Changing an antibody Fv against a phage tail assembly protein

The target was a phage tail assembly protein from Phyllobacteriaceae, or possibly one domain of it: MRFDLRSPINRDDIHINTVVLRKPTLADRIALAKGFAGIEPTEDAKQGREMAVAMVARLCDLPPAAVRSMAIGDFRLITEAAIAALEGGNSNA

The starting Fv, numbered sequentially along each chain, was: VH: QVQLVQSGAEVKKPGSSVKVSCKASGGTFRRSVISWVRQAPGQGLEWMGWIFLLFLNKNYAQKFQGRVIITADESSNTAYMELNSLKSEDTAVYYCAKNPLVFDPEYGELGLKSSQIWGQGTMVTVSS VL: DIVLTQTPLSLPVSLGDQASISCRSSQSLSDSDGKSYLHWYLQKPGQSPKLLIYKVSKRASGVPDRFSGSGSGTDFTLKISRVEAEDLGVYFCSQRSRKGQTTFGAGTKLELK

Predicted complex (target, then binder):
Amino acid sequence: MRFDLRSPINRDDIHINTVVLRKPTLADRIALAKGFAGIEPTEDAKQGREMAVAMVARLCDLPPAAVRSMAIGDFRLITEAAIAALEGGNSNA
Amino acid sequence: QVQLVQSGAEVKKPGSSVKVSCKASGGTFRRSVISWVRQAPGQGLEWMGWIFLLFLNKNYAQKFQGRVIITADESSNTAYMELNSLKSEDTAVYYCAKNPLVFDPEYGELGLKSSQIWGQGTMVTVSS
Amino acid sequence: DIVLTQTPLSLPVSLGDQASISCRSSQSLSDSDGKSYLHWYLQKPGQSPKLLIYKVSKRASGVPDRFSGSGSGTDFTLKISRVEAEDLGVYFCSQRSRKGQTTFGAGTKLELK
Repeated sequence: MRFDLRSPINRDDIHINTVVLRKPTLADRIALAKGFAGIEPTEDAKQGREMAVAMVARLCDLPPAAVRSMAIGDFRLITEAAIAALEGGNSNA
Repeated sequence: QVQLVQSGAEVKKPGSSVKVSCKASGGTFRRSVISWVRQAPGQGLEWMGWIFLLFLNKNYAQKFQGRVIITADESSNTAYMELNSLKSEDTAVYYCAKNPLVFDPEYGELGLKSSQIWGQGTMVTVSS
Repeated sequence: DIVLTQTPLSLPVSLGDQASISCRSSQSLSDSDGKSYLHWYLQKPGQSPKLLIYKVSKRASGVPDRFSGSGSGTDFTLKISRVEAEDLGVYFCSQRSRKGQTTFGAGTKLELK
């Protein structure tokens, strides 16, 4: 899935105006589950934000710092798409 | 209509185990946290643990660590709580509750929204 | 563990009264961004608990505006501007720590005089 950023990311040598959200693999799901074992993403604002950043960074092949610099509107749209993509497949724990 | 329907009441002997089911009808199952809470007769609420269905990751209350197992079957939209080595003190109503995961644009974060729902409760009686 | 202390434990009222319930935590519930993850539940007689207020002051779906929540740090309050018969029951505050451990207050029973 392709997103044209309303506010492009500009970081030193990195200029990003388009983000591609790829289909999650089993390896993606395992890595995300392992990174947040024992942590509920929805009850601590910092941890919830870091879960959203990790999902977007992994599925869009972006550095987490680039994801943290996204404008809130772009981040919202891509985060919802990342959640929908993860919801649409089987998960293993 | 979104509902959580729990398995029926159970009478158990000390030392045995119980497995309570919690089936979700409608709504987004995998985009949810399922929590388990119990209430002994005439007492307050006691949290047992949760499972985050998107990744199937879990957290248990320290009191129940080693005795509780929380699982889910995504194909049937059903969560389970198994409590082992039952004692008379485990006599309680056991509830499941579902919290949907949403992105909260006001805070720039993932959050639980106001649409939390609860199962009807399952009475588990532990007696000789 | 974070202890939540509710006062009063019993609150007798007449219908139409204003009601106020306190929840005090043993540690600050504010995170680094100033937000507090304190919630209020109502358990009506013979029913499951239901979320009433989340994140201190936000009403759950279908909760009337006569319910309001406030507070910060360690001190939180639930107010009912005009008590109706459907509001009777036990009110619990709850929190989840950064380690993912949830605790509840002991409850406040709102009951008729």

All structures and outcomes here came from computational prediction, and none was measured experimentally.

The first variant changed VH Arg30 to Tyr in CDR-H1 and VH Phe55 to Met in CDR-H2, and was inferior by the score. Arg30 had hydrogen-bonded to target Ser91, though it lay near the like-charged target Arg29. Phe55 had rested among target Leu32, Ala33, Met51, Met55 and Leu86, a greasy helical patch suited to a ring. The variant could not be placed reliably, so its contacts offered no explanation, and the starting design remained the current lead.

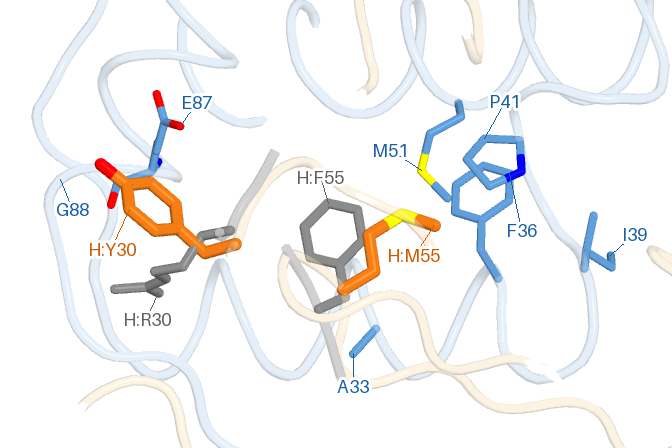
VH Phe55 to Met and Arg30 to Tyr, overlaid on the earlier pose near target Phe36, Met51 and Glu87, with old side chains gray, new ones orange and target residues blue. Here and below, any dashes link polar atoms that lie close in one sampled model; the text follows the consensus of the predictions, so the two can differ.

Changing VH Gly111 to Lys in CDR-H3 and VL Tyr37 to Phe in CDR-L1 gave a far superior score, and both were kept. Locally, little explained it: VH 111 still only grazed target Thr42, and VL 37 still lay against target Glu43. Elsewhere, VH Arg30 and Leu53 gained hydrogen bonds, and VL Asp31 no longer sat near target Asp44. Relief of that repulsion may have helped.

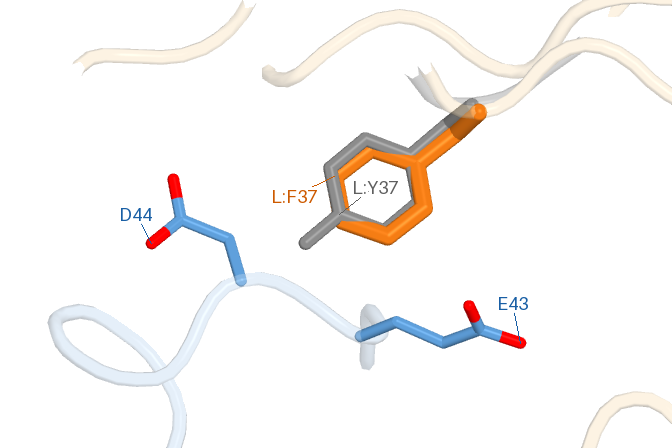
VL Tyr37 to Phe beside target Glu43 and Asp44, with the old binder overlaid on the new pose.

VH Glu109 to Arg, in CDR-H3, was superior by the score and entered the current lead. Glutamate had lain against target Ala45 and Arg49. Arginine kept those contacts, added target Gly48 and hydrogen-bonded to the backbone of target Glu43. Despite the neighboring positive charge, a long hydrogen-bond donor apparently suited this spot, where an acidic loop meets a helix.

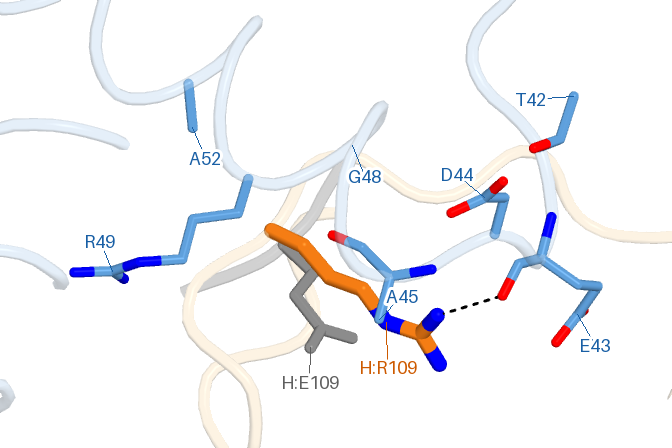
VH Glu109 to Arg near target Glu43, Ala45, Gly48 and Arg49.

The next variant changed VH Gly108 to Arg, also in CDR-H3, and scored as inferior. Glycine had hardly reached the target, whereas arginine lay against target Ile72 and Phe75 and hydrogen-bonded to the backbone of target Met70. VH Thr28 lost a hydrogen bond to target Glu87, but the contacts gave no clear cause for the decline. Glycine stayed.

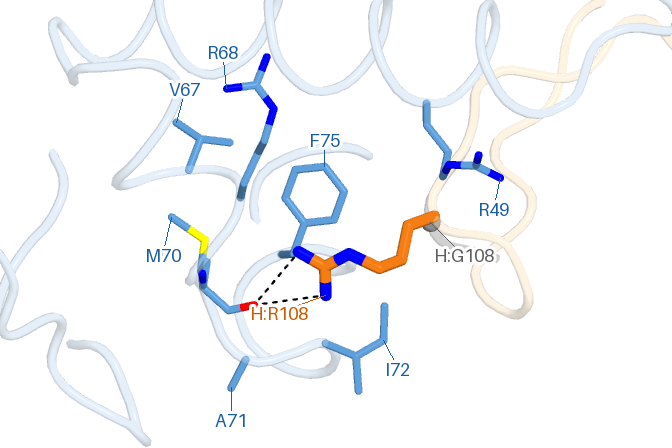
VH Gly108 to Arg near target Met70, Ile72 and Phe75.

With VH Phe103 changed to Met in CDR-H3, the score was inferior, and the change was dropped. The ring had covered Phe75, Arg76 and Thr79 on a target helix. Methionine held the latter two and reached target Glu80 but lost Phe75, suggesting that a flexible chain replaced the aromatic contact poorly.

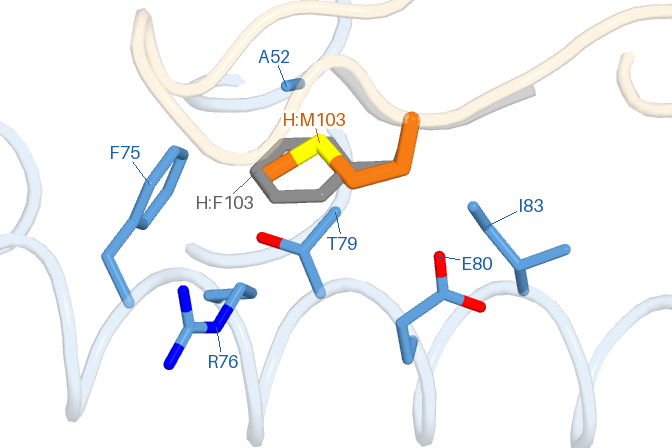
VH Phe103 to Met near target Phe75, Arg76, Thr79 and Glu80.

One variant combined VH Trp50 to Leu and Leu56 to Phe in CDR-H2 with VH Gly108 to Trp and Arg109 to Tyr. It was far inferior by the score and was discarded. Trp50 had spanned the target loop from Gly38 to Glu40, which leucine scarcely reached. Phe56 gave up the contact with target Arg29, and Tyr109 lost the backbone hydrogen bond. Trp108 settled against target Arg49, Ile72 and Phe75, but this apparently could not offset the combined losses.

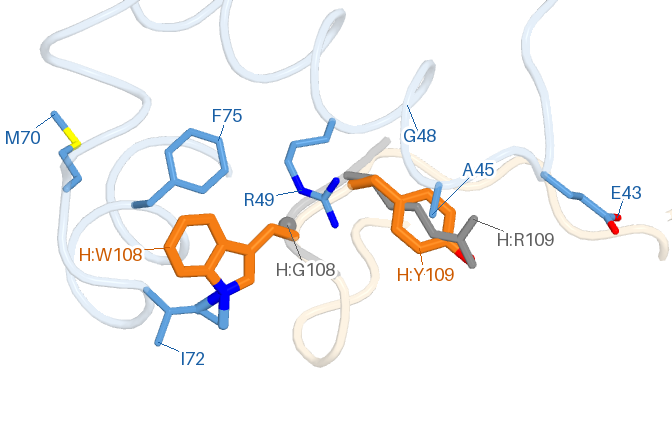
VH Arg109 to Tyr and Gly108 to Trp near target Glu43, Arg49, Ile72 and Phe75.

On its own, VH Arg109 to Leu proved far inferior by the score. Leucine touched target Ala45, Gly48 and Arg49 as arginine had, but could not hydrogen-bond to the backbone of target Glu43. The salt bridge from VL Lys55 to Glu43 also disappeared. Filling the space was evidently not enough, and the current lead kept arginine.

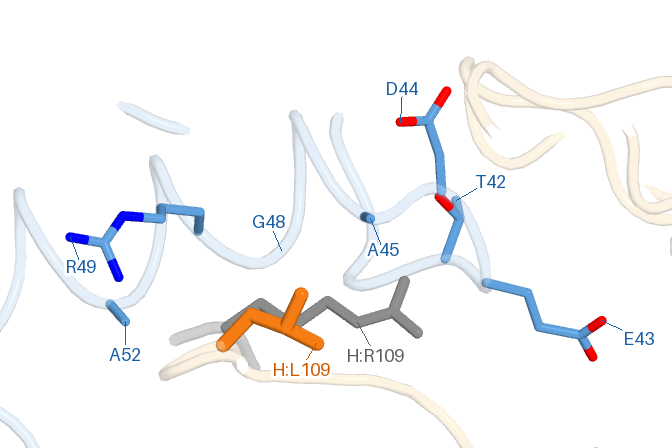
VH Arg109 to Leu near target Glu43, Ala45, Gly48 and Arg49.

Next came VH Leu56 to Gly, VH Leu112 to Thr in CDR-H3, and VL Phe37 to Ile. Superior by the score, this variant became the current lead. Leu112 had rested on target Glu40 and Pro41, while threonine hydrogen-bonded to the Pro41 backbone through both its hydroxyl and its main chain. Gly56 let go of target Arg29, and Ile37 still met target Glu43. A small polar residue plausibly suited the loop's exposed backbone, though the three changes were not separated.

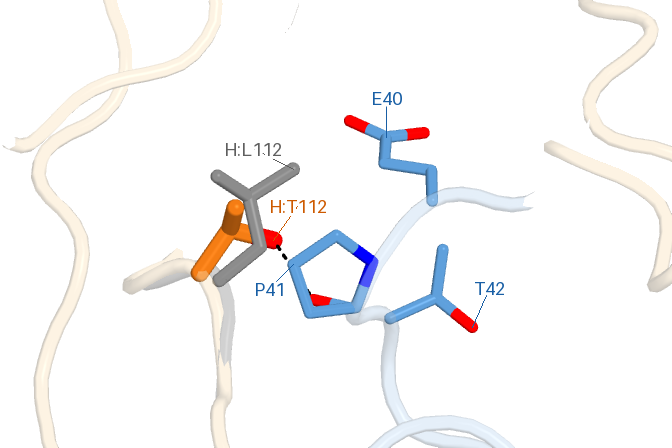
VH Leu112 to Thr beside target Glu40, Pro41 and Thr42.

VH Lys58 to Ser in CDR-H2, paired with VL Arg96 to Lys in CDR-L3, left the score about level, and neither was adopted. VH 58 bonded to target Gly38 through its main chain, which serine could do equally well. Lys96 preserved the positive charge and the salt bridge to target Glu40. VH Trp50 gained a hydrogen bond to Glu40, without evident net benefit.

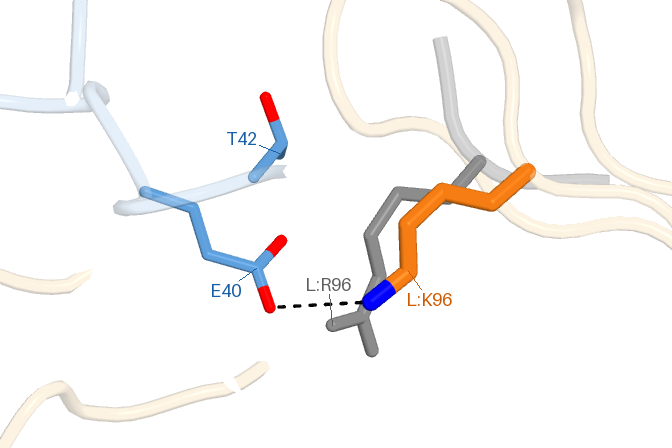
VL Arg96 to Lys near target Glu40 and Thr42.

Another variant joined VH Arg31 to Gln in CDR-H1, VH Lys58 to Thr, VH Gly108 to Arg and VL Arg96 to Lys. Its score was superior, and all four were carried forward. Gln31 gave up a salt bridge to target Glu80 but stayed against target Ile83, and the main chain of VH 29 to 31 now hydrogen-bonded to target Glu87. Thr58 and Lys96 retained their predecessors' bonds. Arg108 made the same contacts as when it had been inferior alone, so either its value depended on context or the other changes outweighed it.

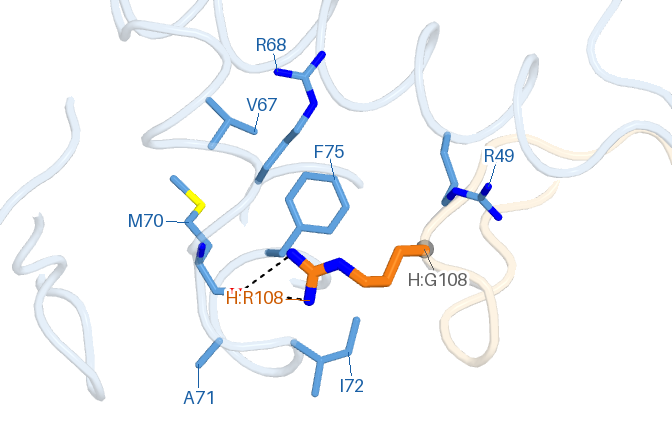
VH Gly108 to Arg, within the combined variant, near target Met70, Ile72 and Phe75.

Changing VH Leu101 to Phe in CDR-H3 produced an inferior score, so leucine stayed. Leucine had leaned on target Pro41, but the ring found no stable contact, and VH Leu110 lost touch with target Ile83. The larger, stiffer side chain probably fitted this space poorly.

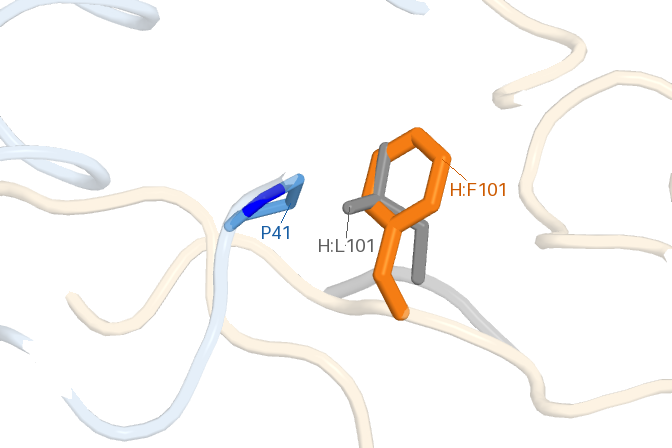
VH Leu101 to Phe beside target Pro41.

A variant carrying VH Pro105 to Leu, Arg108 to Asn and Thr112 to Gln, all in CDR-H3, plus VL Lys96 to Leu, scored as far inferior and was set aside. Leu105 still touched target Arg76, but the shorter Asn108 lost target Met70 and Ile72. Gln112 traded its predecessor's bonds to target Pro41 for one to target Glu40. Leu96 put a nonpolar group against Glu40 in place of a salt bridge. Any of these losses could have contributed.

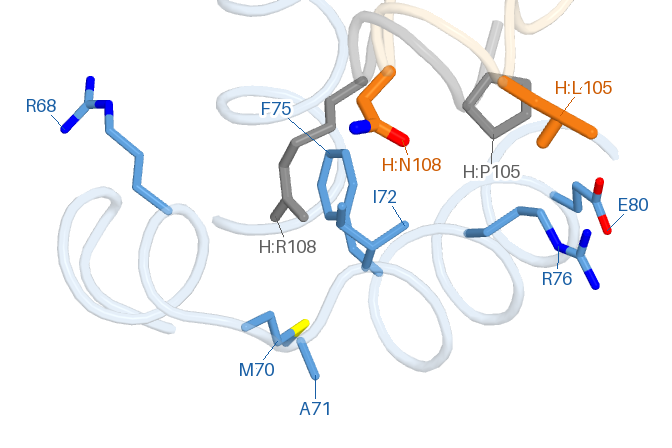
VH Arg108 to Asn and Pro105 to Leu near target Met70, Ile72, Phe75 and Arg76.

VH Phe55 to Arg was far inferior by the score and was not kept. Phenylalanine had nestled among target Leu32, Phe36, Met51, Met55 and Leu86. Arginine turned toward the target loop, hydrogen-bonding to the backbone of Phe36 and Ile39 and forming a salt bridge with Glu40. The pose shifted, and VH Trp50 lost contacts along that loop. The new polar bonds apparently could not repay leaving the hydrophobic patch.

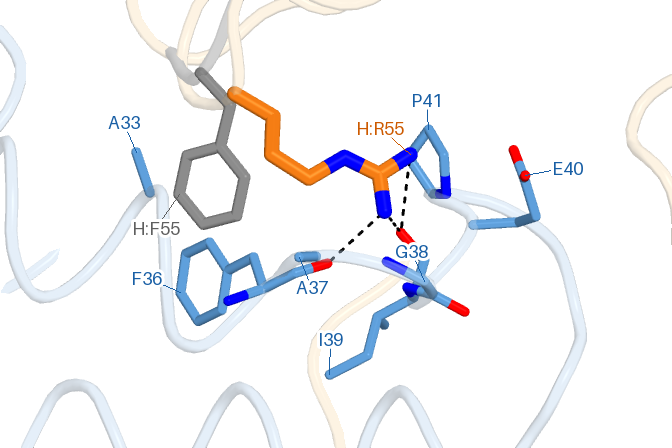
VH Phe55 to Arg near target Phe36, Ile39 and Glu40, with the old binder overlaid on the new pose.

Combining VH Phe103 to Tyr with VH Thr112 to Leu gave a comparable score, and the current lead stood. Tyrosine preserved the ring's contacts with target Phe75, Arg76 and Thr79 and added target Glu80. Leu112 stayed against target Pro41 without the hydrogen bonds. Either both changes were tolerated or their effects canceled, so the threonine bonds did not appear essential.

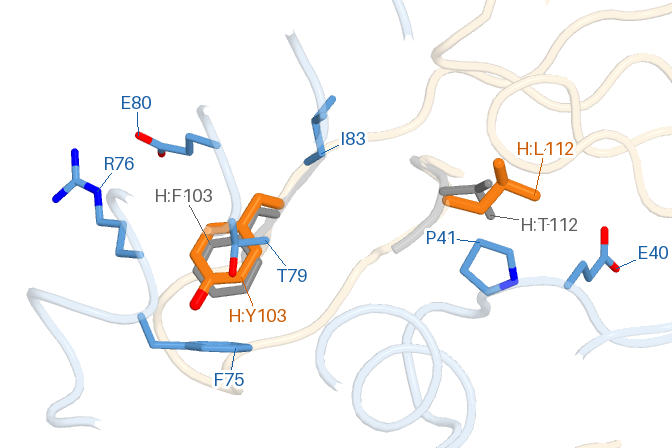
VH Phe103 to Tyr and Thr112 to Leu near target Pro41, Phe75, Arg76 and Glu80.

VH Phe55 to Met together with VH Phe103 to Asn came out inferior by the score, and both rings were retained. VH Met55 stayed in the hydrophobic patch but missed target Phe36 and Leu86. Asn103 touched target Thr79 and Ile83 but left Phe75 and Arg76. Each covered less of the target than the ring had, which probably explained the decline.

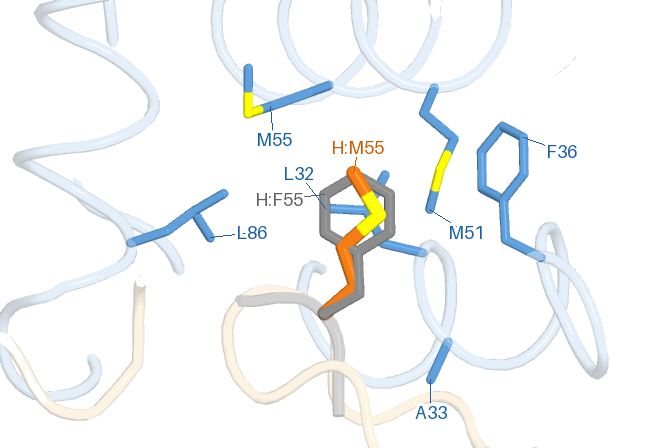
VH Phe55 to Met near target Leu32, Phe36, Met51, Met55 and Leu86.

The best design overall was the tenth variant, far superior to the start by the score and with a confidently predicted interface. It carried VH Gln31, Gly56, Thr58, Arg108, Arg109, Lys111 and Thr112, with VL Ile37 and Lys96.

Its sequence was: VH: QVQLVQSGAEVKKPGSSVKVSCKASGGTFRQSVISWVRQAPGQGLEWMGWIFLLFGNTNYAQKFQGRVIITADESSNTAYMELNSLKSEDTAVYYCAKNPLVFDPEYRRLKTKSSQIWGQGTMVTVSS VL: DIVLTQTPLSLPVSLGDQASISCRSSQSLSDSDGKSILHWYLQKPGQSPKLLIYKVSKRASGVPDRFSGSGSGTDFTLKISRVEAEDLGVYFCSQKSRKGQTTFGAGTKLELK

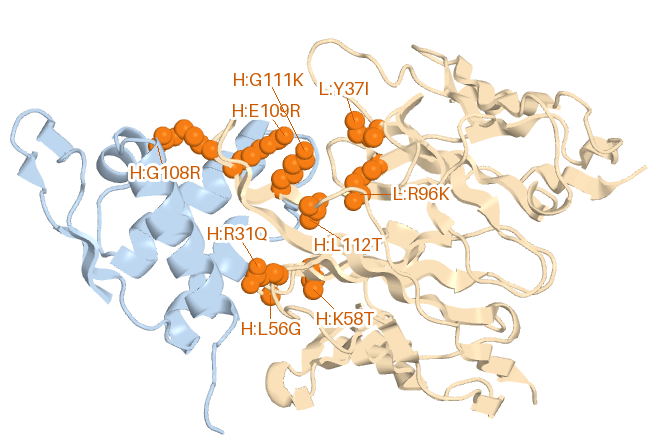
The whole final complex, with the target pale blue, the binder pale orange and side chains that differ from the start as orange spheres.

Against this target, the predictions favored aromatic rings on two helical surfaces: Phe at VH 55 for the patch around target Leu32, Phe36, Met51, Met55 and Leu86, and Phe or perhaps Tyr at VH 103 for target Phe75, Arg76 and Thr79. Along the target loop from Gly38 to Glu43, they favored Leu at VH 101, and the best design also had Trp at VH 50 and positive residues at VL 96 and VL 55 facing target Glu40 and Glu43. Arg was preferred at VH 109, although its hydrogen bond to target Glu43 was absent from the final model. VH 58 bonded through its main chain and tolerated different side chains, while Arg at VH 108 was favored only in combination.

The predictions argued against a charge at VH 55, a nonaromatic residue at VH 103, a bulky ring at VH 101 and a purely hydrophobic residue at VH 109. Added hydrogen bonds or salt bridges did not by themselves ensure better predicted binding, least of all when they came at the cost of hydrophobic packing.